Antibody replacements against a Shewanella ferric siderophore reductase

The target is the FAD-binding FR-type domain of ferric siderophore reductase from Shewanella frigidimarina.

Target sequence (residues unprefixed): SPTRLTYISDIIEISPYLRRLVLSGEQLANFPADQQGAYVKVLIPQPGETTVNMTLTGPNAAIKRSYTIREFDPVRGQLSLDFVINKHTGPATDWAKLANVGDTVAIAGPGPLKMNRFD

Starting antibody Fv (heavy chain H:, light chain L:, each numbered sequentially): VH: QVQLVQSGAEVKKPGASVKVSCKASGYTFTSYYINWVRQAPGQGLEWMGWIVPKSGITDYAQKVQGRVTMTADTSTSTAYMDLRSLRSDDTAVYYCARQGLRESERGEIVWGQGTTVTVSS VL: DIVMTQTPLSLSVTPGQPASISCKSSQSLVYKNSDALLYWYLQKPGQPPQLLIYEVSNRASGVPDRFSGSGSGTDFTLKISRVEAEDVGIYYCMQMIFLKQTFGQGTKVEIK

The predicted pose of the binder on its target:
């Protein structure tokens, strides 16, 4: 699946433990419709970095984490992903807690729709 | 108060390049798109593209794709539009306009004063 | 490419009378229940454009309530309930599918 470069166009605080990131950008123009329940891989910067290494392997490769597609709006060009935020840290949680509108987010996918699978 | 101040008028020959600046003040520069829109004499508005200053991500109108580069310097809160290989039909007033990234900010649009670029042989 | 078609292209209005401007898009600007990214601008002589209406029907700050917008799908309308001398200028609709902007041709409004 191709890697797409997006930016955060909105951040919605669904609850103290759930944050919705709305991703936008021209590279979503060919994102397939009707993918609710499928997933994308979000490429997370290594700790201490603000940019994502697009190389998929090696010691400096981006951290990849699967997120379920909440919704894709093909008219607005917006892809919504929900991030669980808790008080324990991890690369994806820390990144999502510090993410701001305007930040770059690289994604891969969507992946095949798989019931009961998260990877 | 929110303000976009653009660089002064330019006169260019065909084949040259022009770089227009747009200095922003009064708001958080990295939280808004900067759009570039031009208007040829006696004509309507033509969108040229936008930039997200924080990420550097751009999108350009097809008509100018390949001839335009939009950049932003977050340390000076300044956006730039560089148009290359100028033709006489690039003669226009060039505007920058900021627009909110977030849905709640979509009505927060402010325009610069415009920069006249004249391309003549 | 999305085409935005305005009618009429020119409008001469007696002061105090209503005016209506139509904007049609070549494809739907609506997805499910989301508001269309459809905007109206006024450009007064010698000035930059100014926002009147955002997202179909929302008046921008400082815009008088005699301006109203409506529509859905491909058909959108700007109404001025009572045209005043200060309303003279060129009105543009604009759409933003995938944040790519397309302006209509403009409608020149004059007082007769």
């Amino acid at each position: 699946s191709p890697t797409r470069l997006t930016y955060i166009s909105d951040i919605i605080e669904i609850s103290p433990y759930l944050r919705r990131l709305v991703l936008s950008g021209e590279q979503l123009a060919n994102f397939p419709a009707d993918q609710q329940g499928a997933y994308v891989k979000v490429l997370i910067p290594q700790p201490g970095e603000t940019t994502v290494n697009m190389t998929l392997t090696g010691p400096n490769a981006a951290i990849k984490r699967s997120y379920t597609i909440r919704e894709f709006d093909p008219v607005r060009g917006q892809l919504s992903l929900d991030f669980v935020i808790n008080k324990h840290t991890g690369p994806a949680t820390d990144w999502a807690k510090l993410a701001n509108v305007g930040d770059t987010v690289a994604i891969a996918g969507p992946g095949p729709l798989k019931m009961n699978r998260f990877d | 108060q929110v303000q976009l101040v653009q660089s002064g008028a330019e006169v260019k020959k065909p084949g040259a390049s022009v770089k227009v600046s747009c200095k922003a003040s009064g708001y958080t520069f990295t939280s808004y798109y900067i759009n570039w829109v031009r208007q040829a004499p006696g004509q309507g508005l033509e969108w040229m593209g936008w930039i997200v200053p924080k990420s550097g991500i751009t999108d350009y109108a097809q008509k100018v794709q390949g001839r335009v580069t939009m950049t932003a310097d977050t340390s000076t809160s300044t956006a730039y539009m560089d148009l290359r290989s100028l033709r006489s039909d690039d003669t226009a007033v060039y505007y920058c306009a900021r627009q909110g990234l977030r849905e709640s900010e979509r009505g927060e649009i402010v325009w610069g004063q415009g920069t006249t670029v004249t391309v003549s042989s | 490419d999305i085409v935005m078609t305005q009618t009429p292209l020119s409008l001469s209005v007696t002061p105090g009378q209503p005016a209506s401007i139509s904007c049609k898009s070549s494809q739907s600007l609506v997805y499910k229940n989301s508001d269309a990214l459809l905007y109206w601008y006024l450009q007064k002589p010698g000035q930059p454009p100014q926002l009147l209406i955002y997202e179909v029907s929302n008046r921008a700050s400082g815009v008088p309530d005699r301006f109203s917008g409506s529509g859905s799908g491909t058909d959108f309308t700007l109404k001025i309930s009572r045209v005043e001398a200060e309303d003279v200028g060129i009105y543009y609709c604009m759409q933003m599918i995938f944040l790519k902007q397309t302006f209509g041709q403009g409608t020149k409004v004059e007082i007769k």

All structures and effects on binding here are computed, not measured.

1. What do L:S34R and L:F98R do together? L:Ser34 touches target Arg76, while L:Phe98 lies against Leu28, Ala29, Pro74 and Gly77 and bonds backbone to backbone with Val75. Prediction: Computed binding goes down sharply, so the start remains the reference, the best design so far. The model cannot place this candidate reliably, leaving no contacts to interpret.

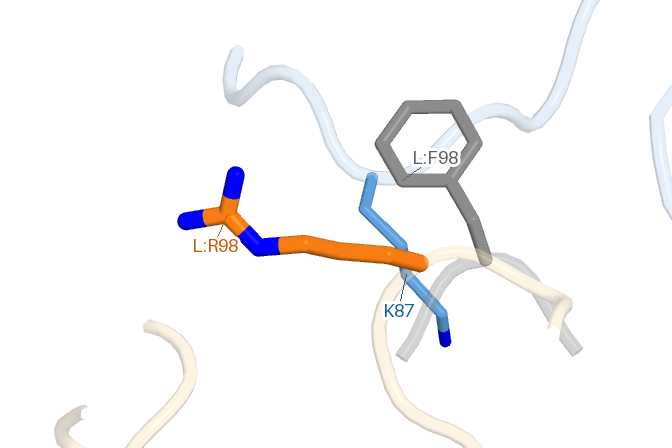
L:F98R near target Lys87, with the old binder overlaid on the new pose (old side chain gray, new orange, target blue). Here and below, any dashes link polar atoms that lie close in one sampled model; the text goes by what most predictions agree on, which may be fewer bonds.

2. How does H:K54R fare with H:S55E and L:F98Q? H:Lys54 touches Gly102 and forms a salt bridge with Asp103, H:Ser55 meets Thr104, and L:Phe98 covers the Leu28 patch. Prediction: Predicted affinity decreases greatly. No dependable pose emerges, and no single replacement can be blamed.

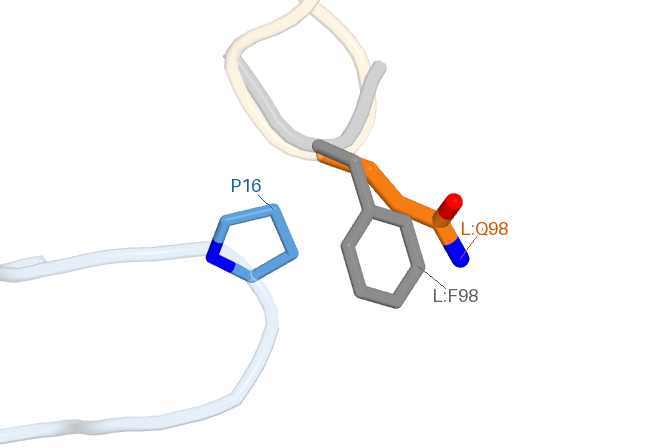
L:F98Q near target Pro16, with the old binder overlaid on the new pose.

3. What follows from L:Y31N? This CDR-L1 tyrosine lies along Asp73, Pro74 and Val75 and hydrogen-bonds to the Phe72 backbone. Prediction: The replacement is predicted to be strongly deleterious. The pose is uncertain, but asparagine is probably too small to span this stretch.

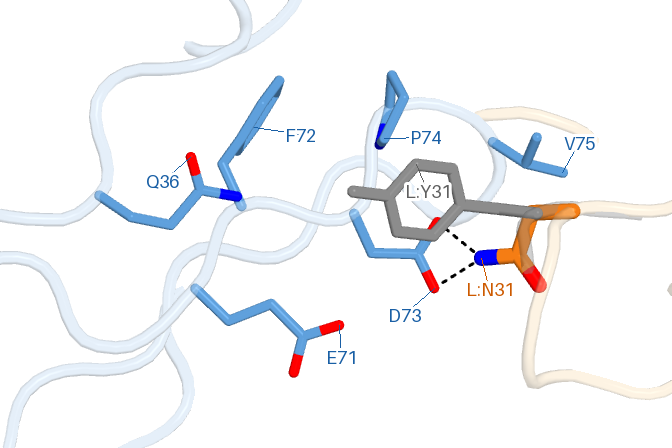
L:Y31N with target Gln36 and Glu71 through Val75.

4. What if H:I57H accompanies L:S34R and L:F98R? In CDR-H2, H:Ile57 rests on the strand carrying Leu5, Thr6 and Tyr7; the light-chain residues meet the loop around Arg76. Prediction: Computed binding goes up, and this candidate becomes the reference. H:His57 keeps the strand contacts and adds hydrogen bonds to Thr104 and the Thr6 backbone. L:Arg34 forms salt bridges with Glu71 and Asp73, and L:Arg98 bonds to the Pro74 and Val75 backbones. Only the histidine separates this from candidate 1, suggesting that its polar ring anchors the complex.

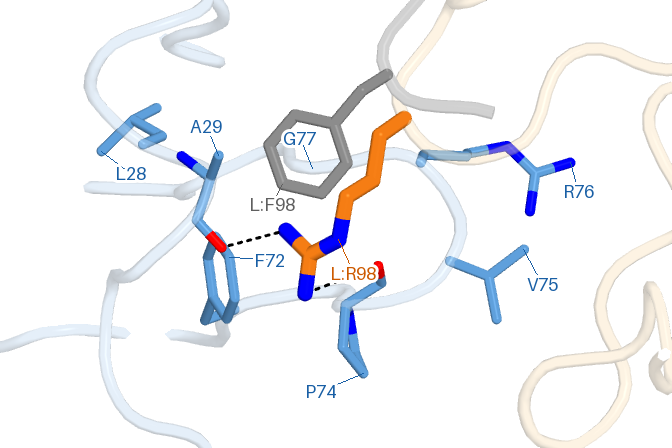
L:F98R with target Leu28, Ala29 and Pro74 through Gly77.

5. What comes of H:D59N plus L:L99N? H:Asp59 sits against the similarly charged Glu26, and L:Leu99 grazes Tyr7, Ser24 and Arg76. Prediction: Predicted affinity increases, and both replacements enter the reference. H:Asn59 still meets Glu26, while L:Asn99 remains peripheral. Relief of charge repulsion is a plausible cause, though neither replacement is tested alone.

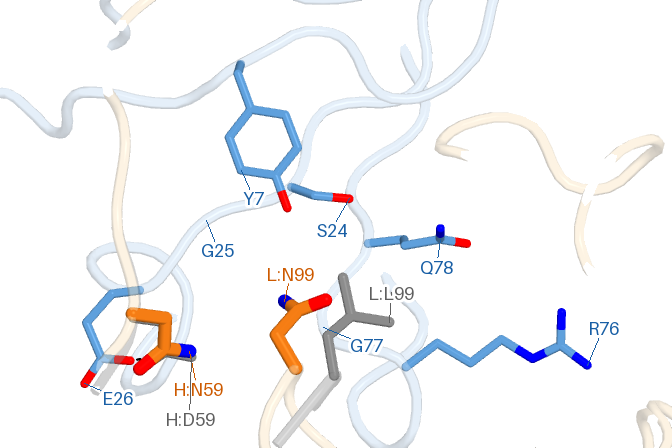
L:L99N and H:D59N with target Tyr7, Ser24, Glu26 and Arg76.

6. What does H:H57T do? The histidine covers Leu5 through Tyr7 and bonds to Thr6 and Thr104. Prediction: Computed binding goes down steeply. Threonine reaches only Tyr7, which H:Tyr33 no longer holds. Polarity without the ring's reach seems insufficient.

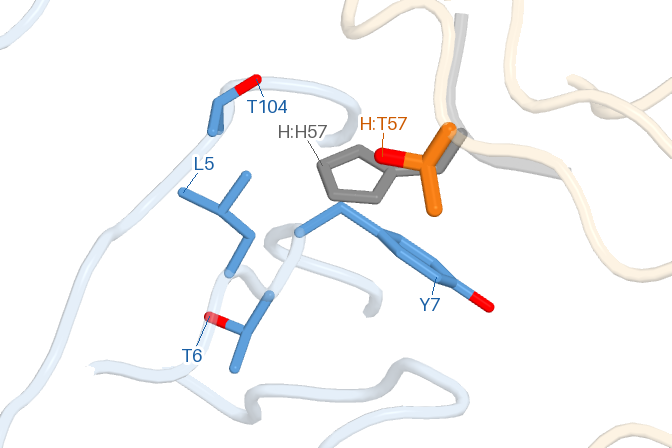
H:H57T with target Leu5, Thr6, Tyr7 and Thr104.

7. How does L:R98W compare? This CDR-L3 arginine pairs its backbone with that of Val75. Prediction: Predicted affinity decreases. Tryptophan spreads over Leu28, Ala29, Phe72, Arg76 and Gly77, but H:Tyr33 loses Tyr7 and H:Arg102 loses Ser9. The bulky ring may gain local contact by displacing the heavy chain.

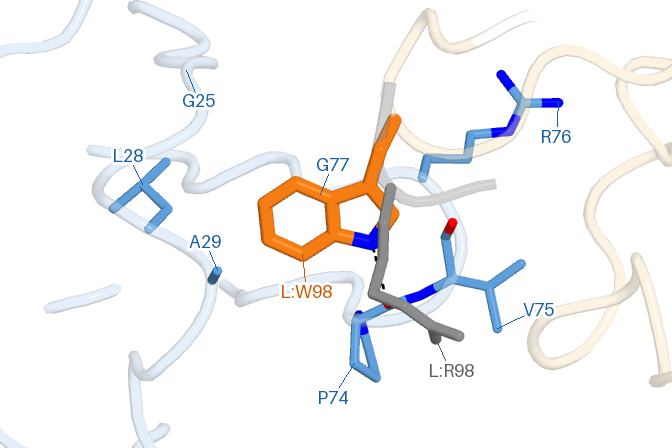
L:R98W with target Leu28, Ala29 and Pro74 through Gly77.

8. What happens with H:K54T? The lysine touches Gly102 and pairs with Asp103. Prediction: The replacement is predicted to be deleterious. Threonine hydrogen-bonds to the Gly102 backbone, which apparently does not make up for the lost salt bridge.

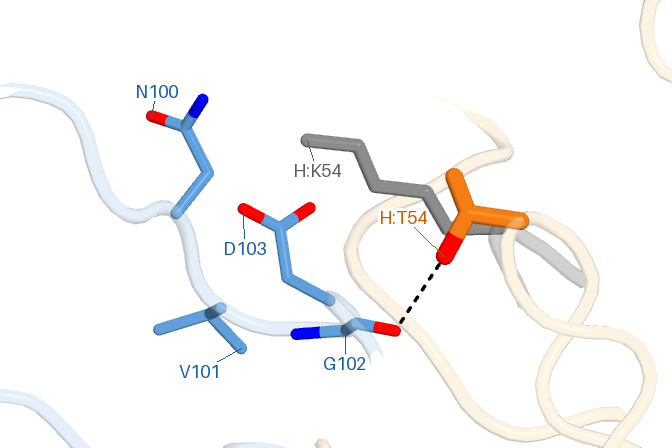
H:K54T with target Asn100 through Asp103.

9. What about H:R102W? This CDR-H3 arginine forms a salt bridge with Asp10, touches Val101 and bonds to the Ser9 and Ile11 backbones. Prediction: Computed binding goes far down. The pose is unreliable; presumably tryptophan cannot reproduce arginine's charge and hydrogen bonding along the strand.

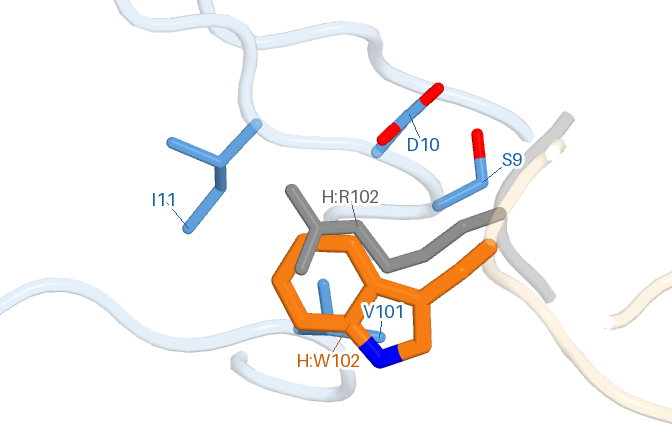
H:R102W with target Ser9, Asp10, Ile11 and Val101.

10. How does H:K54N fare? Again the outgoing lysine contacts Gly102 and Asp103. Prediction: There is a decrease in predicted affinity. Asparagine stays against Gly102 but, like threonine, forms no salt bridge, suggesting that positive charge matters here.

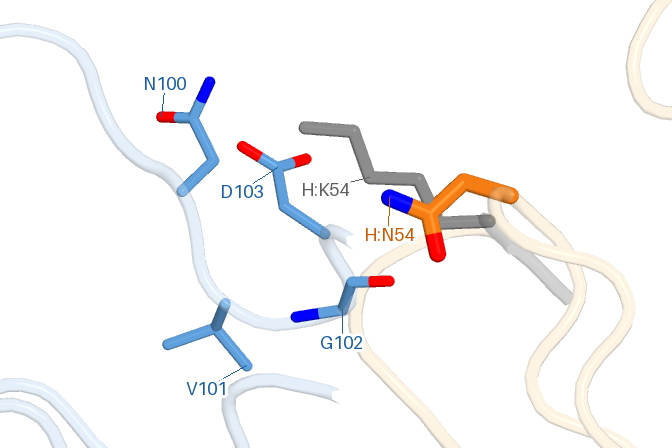
H:K54N with target Asn100 through Asp103.

11. What is the effect of H:L101T? This CDR-H3 leucine nestles against Tyr7 and Val101. Prediction: Computed binding goes down. Threonine keeps Val101 and bonds to the Ser9 backbone but leaves Tyr7. Hydrophobic coverage seems worth more than the added hydrogen bond.

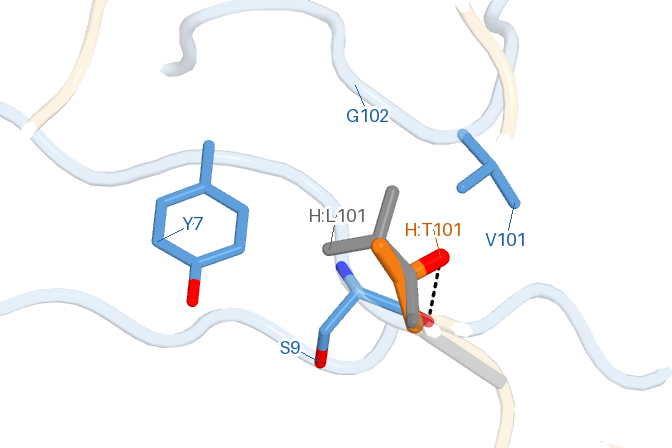
H:L101T with target Tyr7, Ser9, Val101 and Gly102.

12. What do H:S31N, L:R34S and L:N99F do together? H:Ser31 has no lasting contact, L:Arg34 pairs with Asp73 and touches Arg76, and L:Asn99 skims the surface around Ser24. Prediction: The combination is predicted to be highly deleterious. H:Asn31 stays unengaged, L:Ser34 hydrogen-bonds to Asp73, and L:Phe99 presses against Ser24 through Glu26, Leu28, Ala29 and Gly77. Lost salt bridges, including that of H:Glu103 with Arg76, may outweigh the new packing.

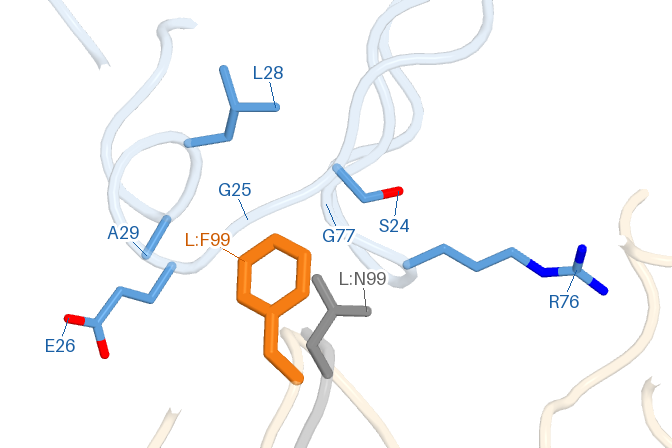
L:N99F with target Ser24 through Glu26, Leu28, Ala29 and Gly77.

13. What results from H:H57I, H:E103P and H:R106Y? H:His57 bonds to Thr6 and Thr104, H:Glu103 bonds through its backbone to Asp10 and pairs with Arg76, and H:Arg106 lies near that same positive residue. Prediction: Predicted affinity decreases. H:Ile57 touches Thr6 and Tyr7, H:Pro103 rests on Asp10, and H:Tyr106 brushes Arg76 and Gln78. Neither isoleucine's side chain nor proline's backbone can donate a hydrogen bond, so either may contribute.

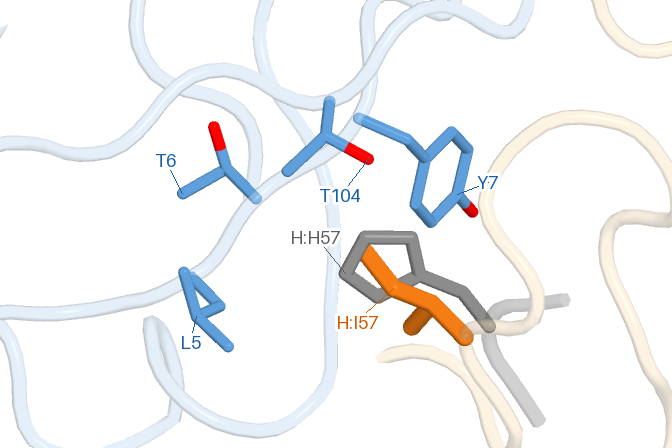
H:H57I with target Leu5, Thr6, Tyr7 and Thr104.

14. What does L:L29Y change? This CDR-L1 leucine only just reaches Val75. Prediction: The replacement is predicted to be beneficial and joins the reference. Tyrosine settles against Val75 as L:Ile97 eases away; H:Leu101 gains contact with Ser9, and L:Arg98 with Ala29 and Arg76. The larger side chain probably covers the hydrophobic valine better.

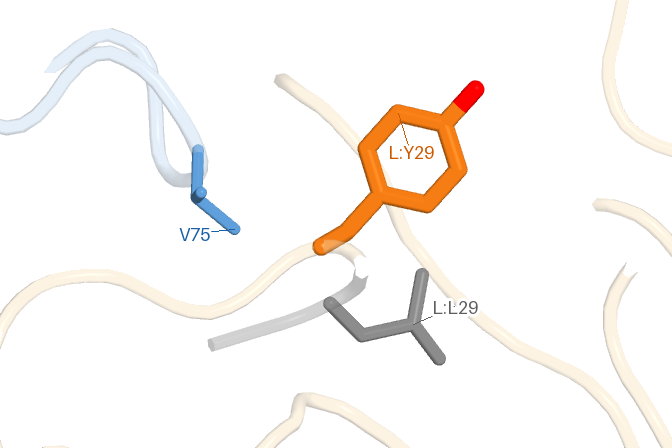
L:L29Y with target Val75.

15. How does H:H57I fare alongside L:I97V? The histidine bonds to Thr6 and Thr104, while L:Ile97 now grazes Val75. Prediction: Computed binding goes down. H:Ile57 covers Leu5 through Tyr7 without hydrogen bonds, and L:Val97 remains marginal. Losing histidine is the likelier cause, in line with candidates 4 and 6.

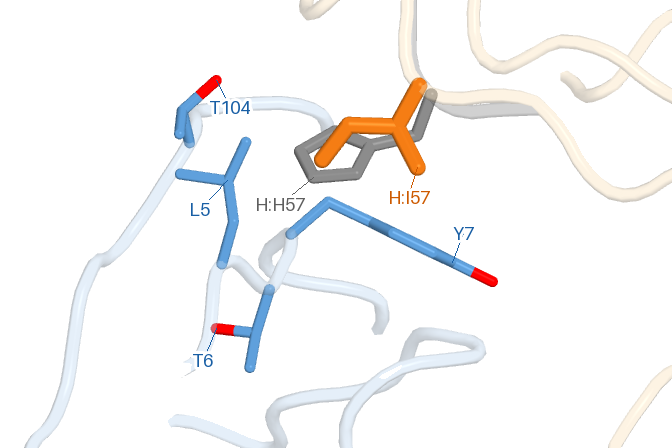
H:H57I with target Leu5 through Tyr7 and Thr104.

16. What about H:S31N with L:R34G? H:Ser31 brushes Val101, and L:Arg34 pairs with Asp73 while leaning on Arg76. Prediction: The pair is predicted to be deleterious. Neither new residue keeps a stable contact. The missing Asp73 salt bridge may explain this, although H:S31N accompanies that loss both here and in candidate 12.

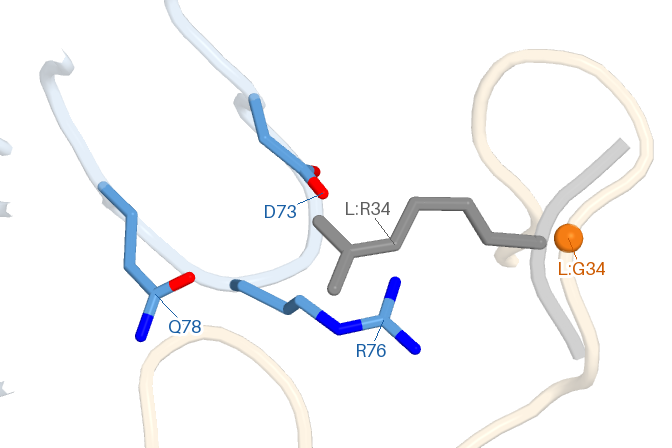
L:R34G with target Asp73, Arg76 and Gln78.

17. What follows from H:K54D and L:I97F? The lysine pairs with Asp103, and the isoleucine lightly meets Val75. Prediction: Predicted affinity decreases sharply. L:Phe97 lies against Val75, while H:Asp54 puts a negative charge beside Asp103. Repulsion would fit a larger drop than the neutral replacements of H:Lys54 produce, though phenylalanine may contribute.

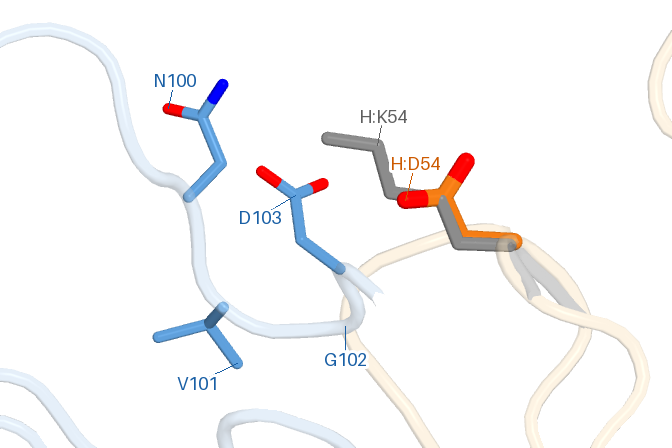
H:K54D with target Asn100 through Asp103.

18. What do H:Y33L, H:R102K and L:N99V do? H:Tyr33 touches and hydrogen-bonds to Tyr7, H:Arg102 engages Ser9 through Ile11, and L:Asn99 skims Tyr7 and Arg76. Prediction: Computed binding goes down by a wide margin. H:Leu33 loses contact, H:Lys102 touches Asp10 and Val101 without arginine's salt bridge or hydrogen bonds, and L:Val99 stays peripheral. Either heavy-chain loss could be responsible.

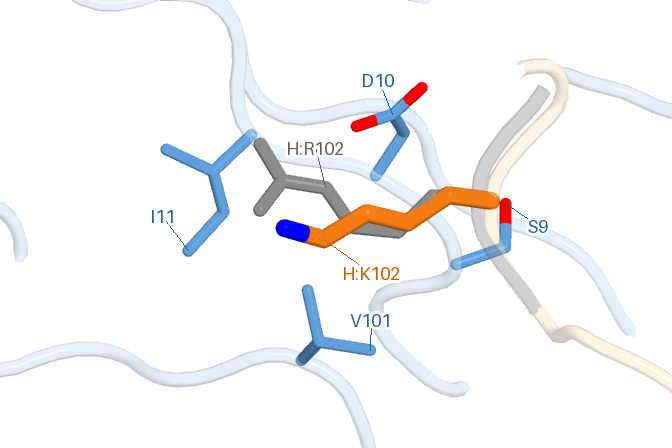
H:R102K with target Ser9, Asp10, Ile11 and Val101.

The best design overall is candidate 14, with predicted binding far above the start. It carries H:I57H, H:D59N, L:L29Y, L:S34R, L:F98R and L:L99N.

Final sequence: VH: QVQLVQSGAEVKKPGASVKVSCKASGYTFTSYYINWVRQAPGQGLEWMGWIVPKSGHTNYAQKVQGRVTMTADTSTSTAYMDLRSLRSDDTAVYYCARQGLRESERGEIVWGQGTTVTVSS VL: DIVMTQTPLSLSVTPGQPASISCKSSQSYVYKNRDALLYWYLQKPGQPPQLLIYEVSNRASGVPDRFSGSGSGTDFTLKISRVEAEDVGIYYCMQMIRNKQTFGQGTKVEIK

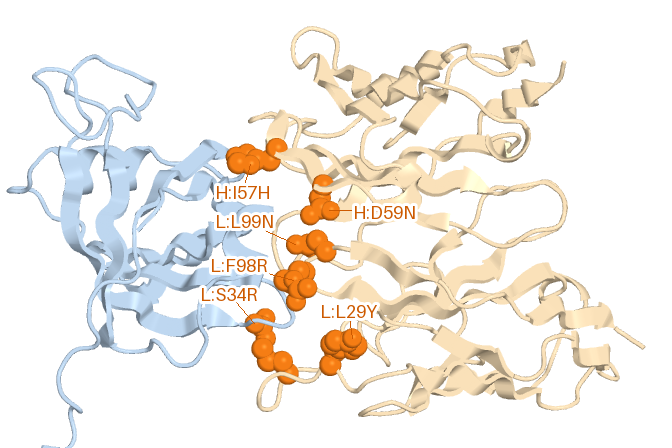
The final complex, with the target pale blue, the binder pale orange and side chains that differ from the start as orange spheres.

On the heavy chain, the predictions favor a hydrogen-bonding ring at H:His57 against Thr6 and Thr104, arginine at H:102 along Ser9 through Ile11, a positive H:Lys54 beside Asp103, and a hydrophobic H:Leu101 over Tyr7 and Val101. On the light chain, they favor the aromatic L:Tyr29 and L:Tyr31 around Val75. Support for H:Tyr33 on Tyr7, neutral H:Asn59 beside Glu26 and positive L:Arg34 beside Asp73 comes only from combined replacements.

The predictions argue against acidic residues facing Asp103 or, less certainly, Glu26, against shortening H:His57 or L:Tyr31, and against tryptophan at H:102 or L:98. Extra packing from CDR-L3 is not expected to help when polar contacts elsewhere are lost with it.